# Side-chain chemistry at a nanobody interface with a WxcM-like domain

This site on a bacterial WxcM-like domain-containing protein posed a problem of mixed chemistry. Nonpolar side chains on its strands lay among acidic, basic and amide groups, so a binder had to cover greasy surface while accommodating polar neighbours.

Target sequence: MKPIPKHSDERGFLIEFLREDENILNFKGQVYASTISPGDIRGNHYHNEKTEIFCVLKGKLKVLIQNINSNKVDEFILDGNKEDLDRLLVPPKFAHTFTNIGNEEVILLAWGNKVHNHEDPDQYEFIIKKQ

Starting nanobody (VHH): EVQLVESGGGLVQPGGSLRLSCAASGSTSNIIRTAWYRQAPGKGRELVAGIILGLDPNYADSVKGRFTISRDNAKNTLYLQMNSLRPEDTAVYYCAFGDLGISTGSNMKYWGQGTLVTVSS

Predicted complex (target, then binder):
Amino acid sequence: MKPIPKHSDERGFLIEFLREDENILNFKGQVYASTISPGDIRGNHYHNEKTEIFCVLKGKLKVLIQNINSNKVDEFILDGNKEDLDRLLVPPKFAHTFTNIGNEEVILLAWGNKVHNHEDPDQYEFIIKKQ
Amino acid sequence: EVQLVESGGGLVQPGGSLRLSCAASGSTSNIIRTAWYRQAPGKGRELVAGIILGLDPNYADSVKGRFTISRDNAKNTLYLQMNSLRPEDTAVYYCAFGDLGISTGSNMKYWGQGTLVTVSS
């Protein structure tokens, strides 16, 4: 999926995170946001059924991703300071770990194609070991 | 490395059917996007149908209800079943695979050579 532009003026910016006319999404699920302090880590898990799409609105986030059936670890940077913001899709059975590698609070925006069920969260711990 | 080889193209009358196959070889463990594209003579390449792992298949409006994309993971093969074919479906059809990655334009990394589909009376 392609980068999304920031529509900026003196008051701030607007992004269109996900659009129906992109022809790659169904509209079921939820959107959430979270923050990550400098040096902190989130994730260390995978989902069996949920697909998620992530975008960083502020700060700089290192993402480690591993298919749980493979030893290959991929690394990505999501940088909220870019003019066009990247999005990262994480399918089921891909473990992911987020580390704030910058000096400011990260604001992470996410969509998942399943609503979070607090009693059965579809979340399985997996710690990615980088060589 | 992933290598893709399409087959199943040919000449067919309007209203007919064809089934395209795309055989993949190499390491596909990080392939999360698979799709069929087509390019008619004198036109740009367009998405026909796609599967993103964990999401429902998507289709171009012009082919919804007539075409079906599917993947056999055991055979490492992507299919396009094309029914009720029309002359405007005439094009070279390409399969494409994309691996895990951040958004950067098209997202497809590996492309087949293409297979010609001609729909003509």
């Amino acid at each position: 999926m392609k980068p999304i532009p920031k529509h900026s003026d003196e008051r701030g910016f607007l992004i269109e995170f996900l659009r129906e006319d992109e022809n790659i999404l169904n509209f079921k699920g939820q959107v959430y946001a979270s923050t990550i302090s400098p040096g902190d880590i989130r994730g260390n898990h995978y989902h069996n059924e949920k697909t998620e799409i992530f975008c960083v609105l502020k700060g700089k986030l290192k993402v480690l991703i591993q298919n749980i059936n493979s030893n290959k670890v991929d690394e990505f940077i999501l940088d909220g300071n870019k003019e066009d913001l990247d999005r990262l899709l994480v399918p089921p059975k891909f473990a992911h770990t987020f580390t704030n590698i910058g000096n400011e609070e990260v604001i992470l925006l996410a969509w998942g194609n399943k609503v979070h069920n607090h009693e059965d969260p579809d979340q399985y711990e997996f710690i990615i070991k980088k060589q | 490395e992933v290598q893709l080889v399409e087959s199943g193209g040919g000449l067919v009358q309007p209203g007919g059917s064809l089934r395209l196959s795309c055989a993949a070889s190499g390491s596909t463990s990080n392939i999360i996007r698979t799709a069929w594209y087509r390019q008619a003579p004198g036109k740009g390449r367009e998405l026909v149908a796609g599967i993103i792992l964990g999401l429902d298949p998507n289709y171009a409006d012009s082919v919804k209800g007539r075409f079906t994309i599917s993947r056999d993971n055991a055979k490492n093969t992507l299919y396009l079943q094309m029914n009720s074919l029309r002359p405007e479906d005439t094009a070279v059809y390409y399969c494409a695979f994309g691996d895990l990655g951040i958004s950067t334009g098209s997202n497809m990394k590996y492309w087949g050579q293409g297979t010609l589909v001609t729909v003509s009376s």

Residues are numbered sequentially along each chain rather than by an antibody scheme. All structures and effects described here were computed, and none was measured. Each variant carried one change and was compared with the current lead, initially the starting nanobody.

## The CDR2 turn and the CDR3 contact patch

Aspartate in place of the binder's Leu55 appeared, in the prediction, to compromise binding severely. Leucine had rested against target Thr51, Trp111 and Asn113, whereas the variant could not be docked reliably. A carboxylate is costly to strip of water and was probably a poor partner for the tryptophan ring.

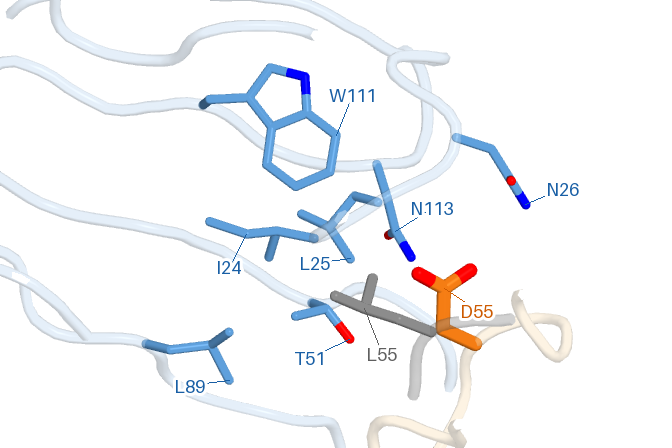
Aspartate (orange) in place of binder Leu55 (gray), with target residues in blue, including Thr51, Trp111 and Asn113. In every panel, a dashed line is a polar contact in that particular model; the text goes by what most predictions agree on, which may be fewer bonds.

With arginine introduced in place of Ile102 in CDR3, predicted affinity fell. Isoleucine had lain against target Phe76, Asp86 and Leu88. No dependable pose emerged for arginine, although a long, charged side chain may have been awkward beside this largely nonpolar patch.

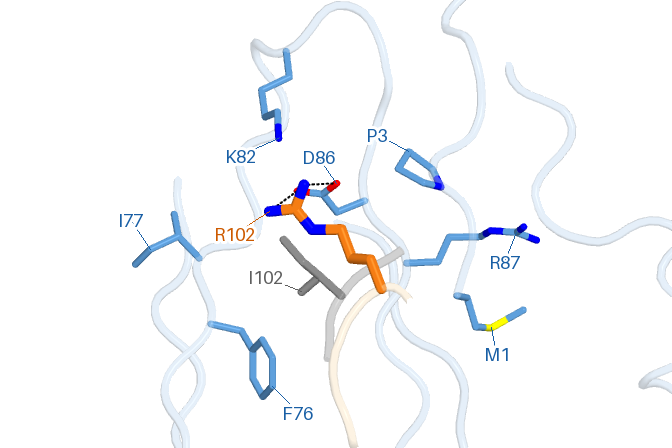
Arginine in place of Ile102, near target Phe76, Asp86 and Arg87.

Modelled binding by the variant with asparagine in place of Leu100 trailed that of the current lead. Leucine had contacted target Ile65, Asp74, Phe76 and Phe94, and the variant's placement was uncertain. The two side chains are similar in size, which pointed to the amide's polarity as the likely problem.

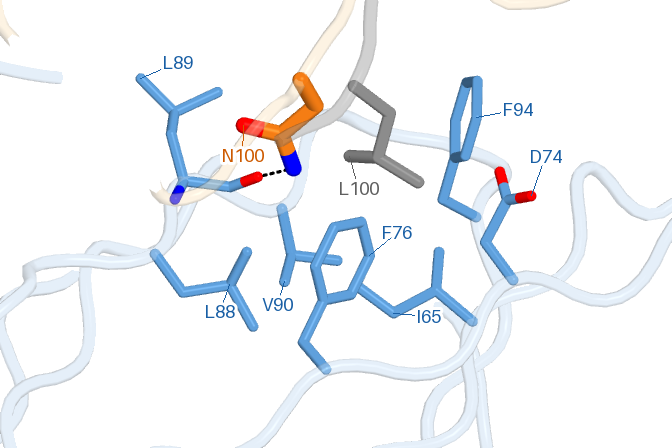
Asparagine in place of Leu100, among target Ile65, Asp74, Phe76 and Phe94.

Phenylalanine in place of Ile102 was predicted to be roughly neutral. Position 102 gave up its side-chain packing and, like binder Ser103, formed a backbone hydrogen bond with target Met1. Binder Asn30 lost its hydrogen bond to target Asp74, and Ser103 left target Pro3. The isoleucine's contacts thus seemed replaceable.

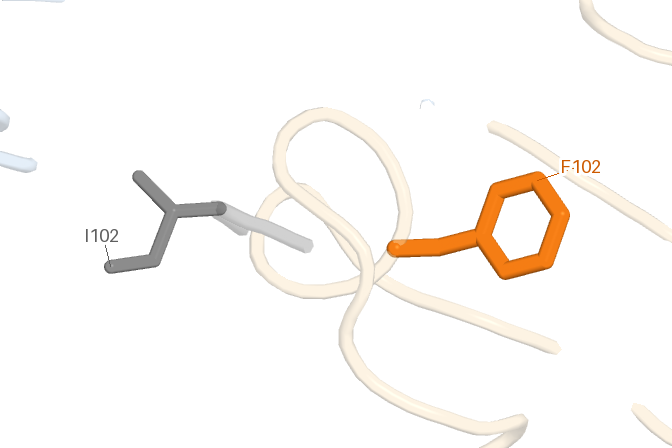
Phenylalanine in place of Ile102, with the earlier binder laid onto the new pose and no target residue close enough to draw.

With glutamine in place of Gly54 in CDR2, computed affinity fell sharply. The glycine backbone had hydrogen-bonded to target Thr51 and Asn113, but the variant had no credible pose. Such close backbone approach may have left no room for a side chain.

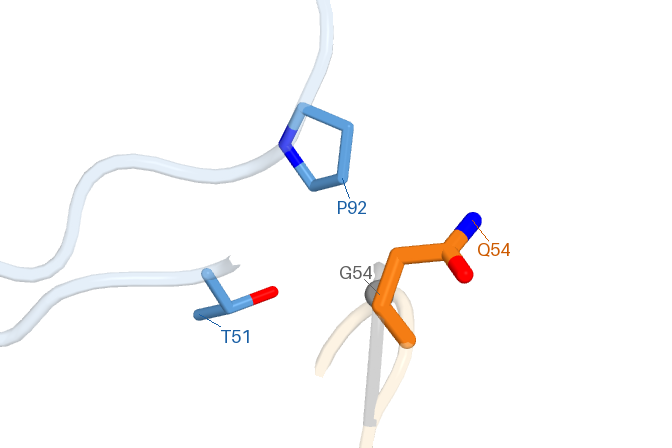
Glutamine in place of Gly54, beside target Thr51 and Pro92.

Predicted binding by the variant with isoleucine in place of Leu100 surpassed that of the current lead, and the change was carried forward. Isoleucine kept the packing on target Ile65 and Phe94 but not on Asp74 or Phe76. The contacts alone did not explain the gain; the β-branched side chain may have fitted better or steadied the loop.

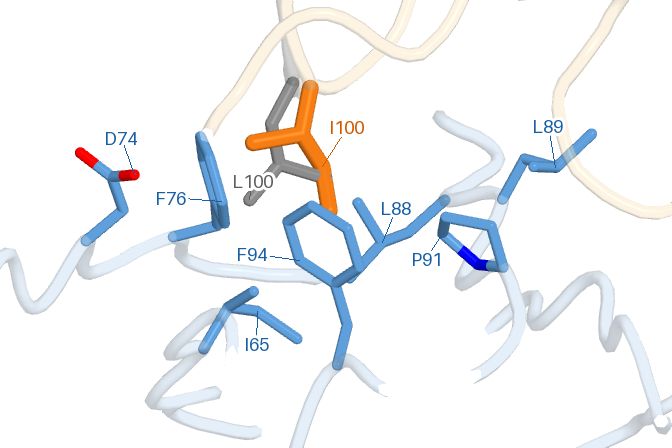
Isoleucine in place of Leu100, with target Ile65, Asp74, Phe76 and Phe94.

## CDR1 and the loop backbones

Aspartate in place of the binder's Asn30 was predicted to weaken binding. Asparagine had hydrogen-bonded to target Asp74. Aspartate formed a salt bridge with target Lys72 but also brought negative charge close to Asp74, and that repulsion plausibly outweighed the new pairing. Elsewhere, binder Ile100 gained contact with target Phe76, and binder Gly54 lost its bond to target Thr51.

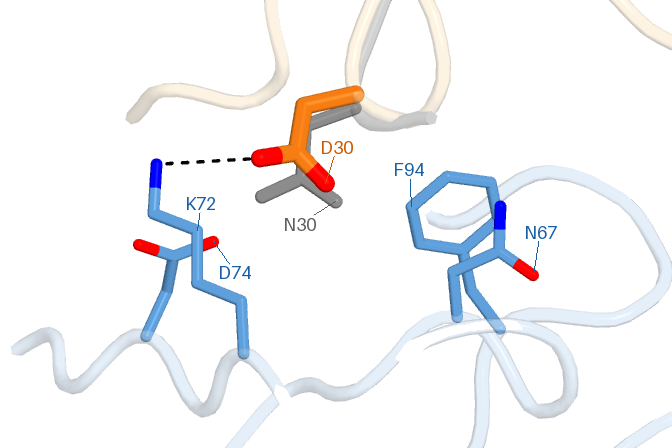
Aspartate in place of Asn30, near target Lys72 and Asp74.

With glycine in place of Ile102, modelled affinity rose, and this variant became the current lead. Glycine made no persistent target contact, but its neighbours gained some: binder Ser103 and Thr104 settled against target Phe76, and Ser103 hydrogen-bonded to the backbone of target Leu89. Removing the side chain may have freed CDR3 to seat itself better. The gain came despite loss of the bonds from binder Asn30 to target Asp74 and from Gly54 to Thr51.

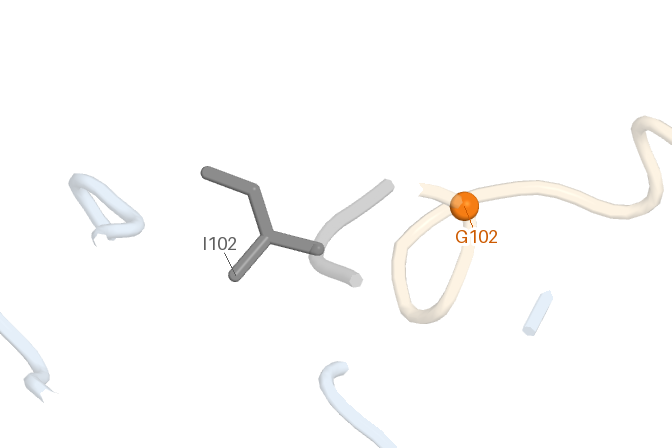
Glycine in place of Ile102, with the earlier binder laid onto the new pose and no target residue near enough to show.

Computed binding by the variant with alanine in place of Gly54 fell far short of the current lead's. Glycine had retained its backbone bond to target Asn113, whereas alanine yielded no trustworthy pose. That even a methyl group was disruptive suggested very tight space, or a backbone conformation that only glycine adopts easily.

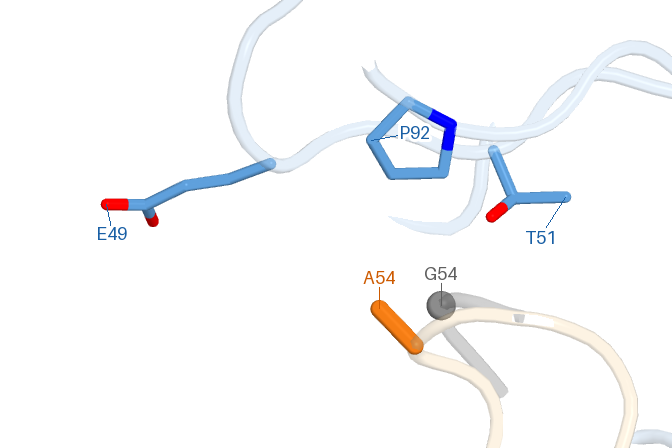
Alanine in place of Gly54, laid onto the earlier design's pose beside target Glu49, Thr51 and Pro92.

Phenylalanine in place of the binder's Arg33 appeared to compromise predicted binding greatly. Arginine had only grazed target Met1, and phenylalanine held no lasting contact. Binder Ile100 shifted from target Phe94 to Phe76, Ser103 left Phe76, and Thr104 left Asp86. New hydrogen bonds, from binder Asn30 to target Asp74 and from Gly102 to Met1, did not compensate. Arg33 may therefore have acted indirectly, by supporting the shape of CDR3.

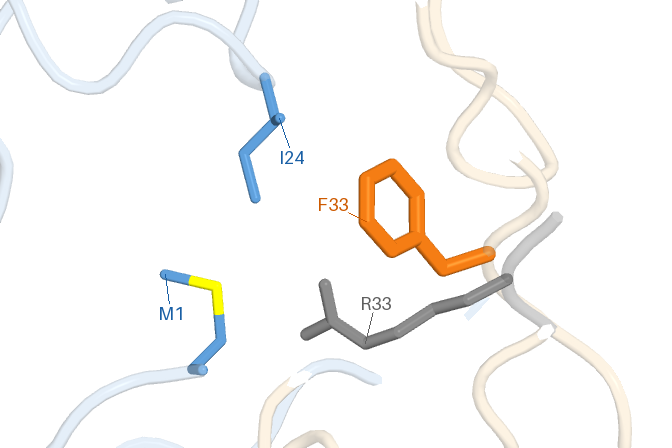
Phenylalanine in place of Arg33, with target Met1 and Ile24.

With leucine in place of Gly54, predicted affinity dropped steeply. The glycine backbone had bonded to target Asn113, and this variant could not be positioned with confidence. Polar, small and bulky nonpolar replacements had now fared alike, implicating the mere presence of a side chain.

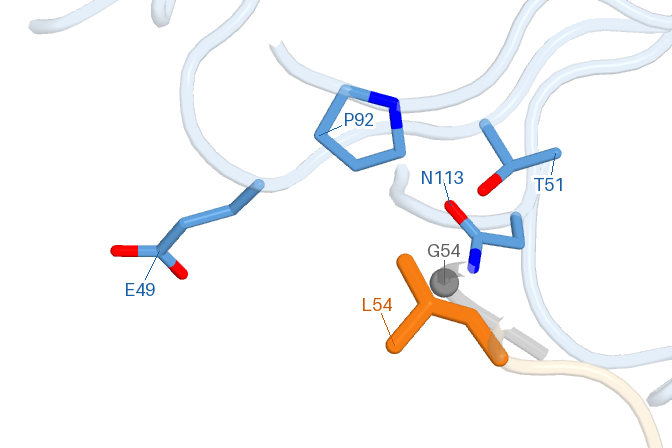
Leucine in place of Gly54, near target Glu49, Thr51, Pro92 and Asn113.

## The CDR2 flank

Modelled binding by the variant with tyrosine in place of the binder's Asn58 resembled that of the current lead. Asparagine had lain against target Ile24. Tyrosine covered both Ile24 and Asn23, and the backbone of binder Tyr59 gained a hydrogen bond to Asn23. These additions were perhaps too exposed to matter, and the change was not retained.

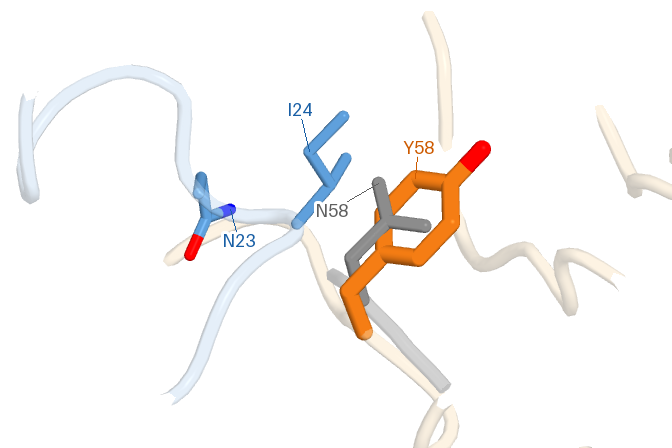
Tyrosine in place of Asn58, beside target Asn23 and Ile24.

Glutamate in place of Leu55 was predicted to impair binding severely. Whereas leucine had nestled against target Thr51, Trp111 and Asn113, glutamate gave no reliable pose. Its extra methylene offered no rescue relative to aspartate, consistent with a pocket that disfavoured negative charge at either length.

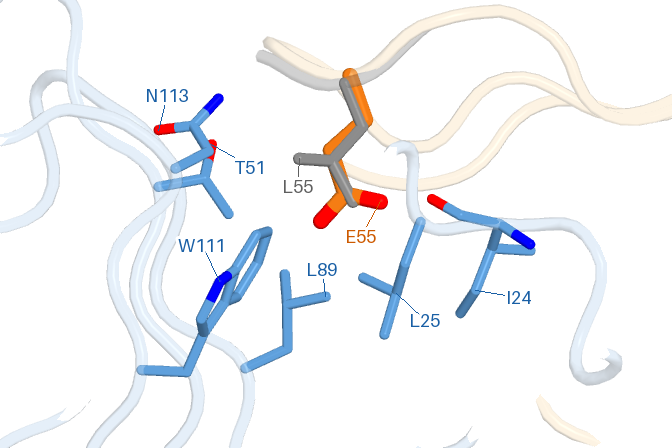
Glutamate in place of Leu55, laid onto the earlier design's pose near target Thr51, Trp111 and Asn113.

## The CDR1 rim and the CDR3 tip

With phenylalanine in place of the binder's Ser29, computed affinity held steady, and the current lead was kept. The backbone hydrogen bond to target Asn67 persisted, and the ring added contact with target Asn69. A position that bonded through its main chain was probably fairly indifferent to its side chain.

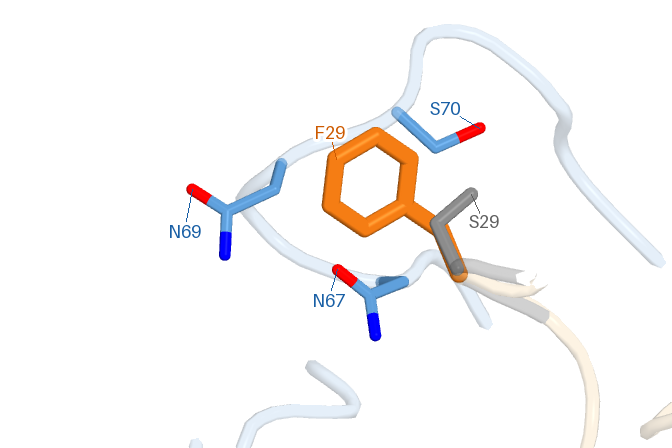
Phenylalanine in place of Ser29, with target Asn67, Asn69 and Ser70.

Predicted binding by the variant with isoleucine in place of Thr104 lagged far behind that of the current lead. Both residues packed against target Phe76, Asp86 and Leu88, although binder Ser103 lost contact with Phe76 in the variant. So small a difference did not readily explain the large effect. The added bulk or the missing hydroxyl may have unsettled the loop.

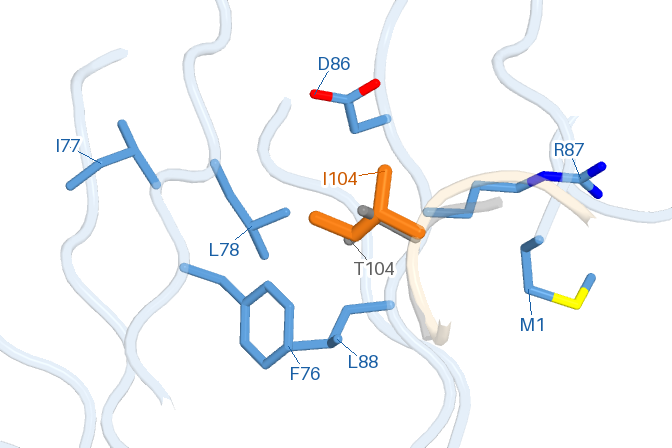
Isoleucine in place of Thr104, against target Phe76, Asp86 and Leu88.

Arginine in place of Asn30 appeared to boost modelled binding, and the change was adopted. By this stage asparagine only brushed target Asn67, Ser70, Lys72 and Phe94. Arginine formed a salt bridge with target Asp74 and lay along Lys72, despite their like charges. This reversed the arrangement seen with aspartate, suggesting that complementing Asp74 mattered more than complementing the flexible lysine.

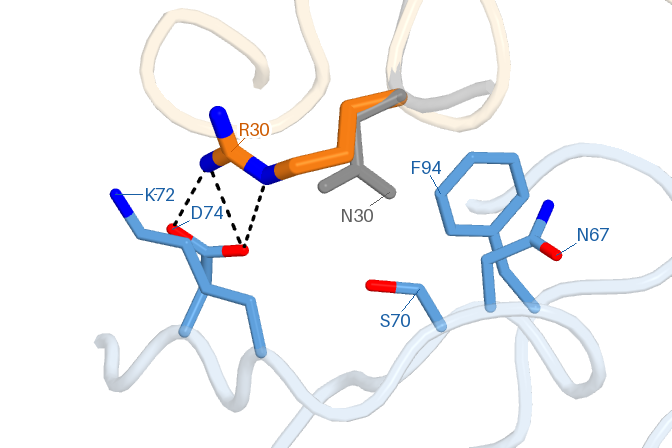
Arginine in place of Asn30, with target Lys72, Asp74 and Phe94.

With aspartate in place of Ser103, predicted affinity fell markedly. Serine had touched target Phe76 and hydrogen-bonded to the backbones of Met1 and Leu89; aspartate kept no stable contact. Binder Thr104 also left target Leu88, while Ile100 gained Phe76 and Arg30 no longer held its charge close to Lys72. A carboxylate, unable to donate a hydrogen bond as a hydroxyl does, was probably ill suited to this enclosed spot.

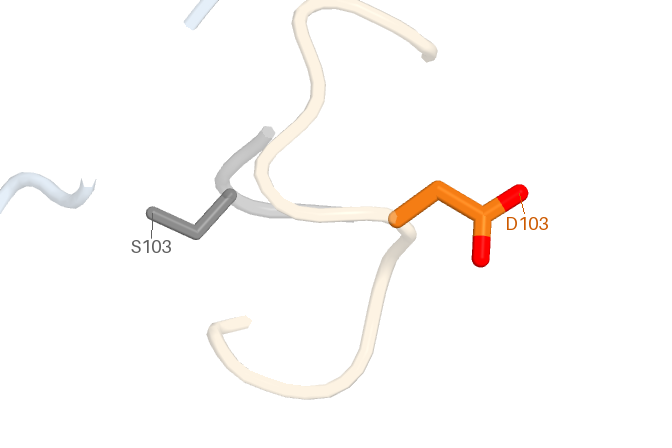
Aspartate in place of Ser103, with the earlier binder laid onto the new pose and no target residue within drawing distance.

## The assembled interface

The best design combined arginine in place of Asn30, isoleucine in place of Leu100 and glycine in place of Ile102. Its interface was modelled with confidence, and its predicted binding far exceeded that of the starting nanobody.

Final sequence: EVQLVESGGGLVQPGGSLRLSCAASGSTSRIIRTAWYRQAPGKGRELVAGIILGLDPNYADSVKGRFTISRDNAKNTLYLQMNSLRPEDTAVYYCAFGDIGGSTGSNMKYWGQGTLVTVSS

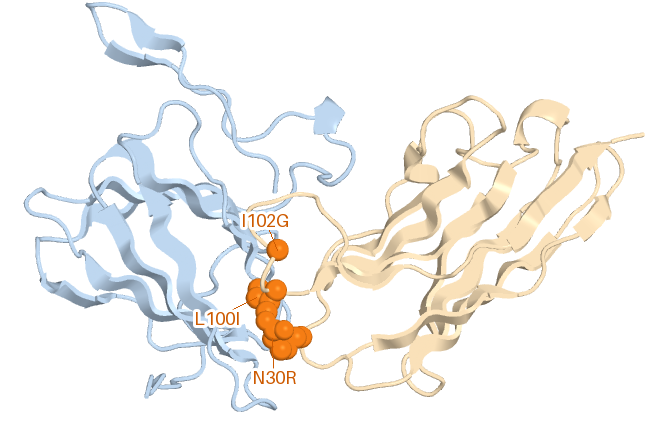
The final complex, with the target pale blue, the binder pale orange and side chains that differ from the start as orange spheres.

## What the target wants from a binder

The predictions favoured nonpolar side chains on the target's hydrophobic patches: binder Leu55 against Trp111, and Ile100 against Ile65 and Phe94. Binder Ile32, Ile52 and Leu53 covered further nonpolar surface around target Pro91, Ile24 and Leu89, but were not varied.

They also favoured small residues where the binder's loops approached closely. Glycine was preferred at 54 for backbone contact with target Asn113, and at 102, apparently to let Ser103 and Thr104 reach target Phe76. At the rim, arginine at binder position 30 was favoured opposite target Asp74, and Arg33 was best retained despite its scant direct contact.

The predictions disfavoured acidic residues at binder positions 30, 55 and 103, every side chain tried at 54, phenylalanine at 33, asparagine at 100, arginine at 102 and isoleucine at 104. Aromatic rings at 29 and 58 were tolerated, but their extra contacts brought no predicted benefit.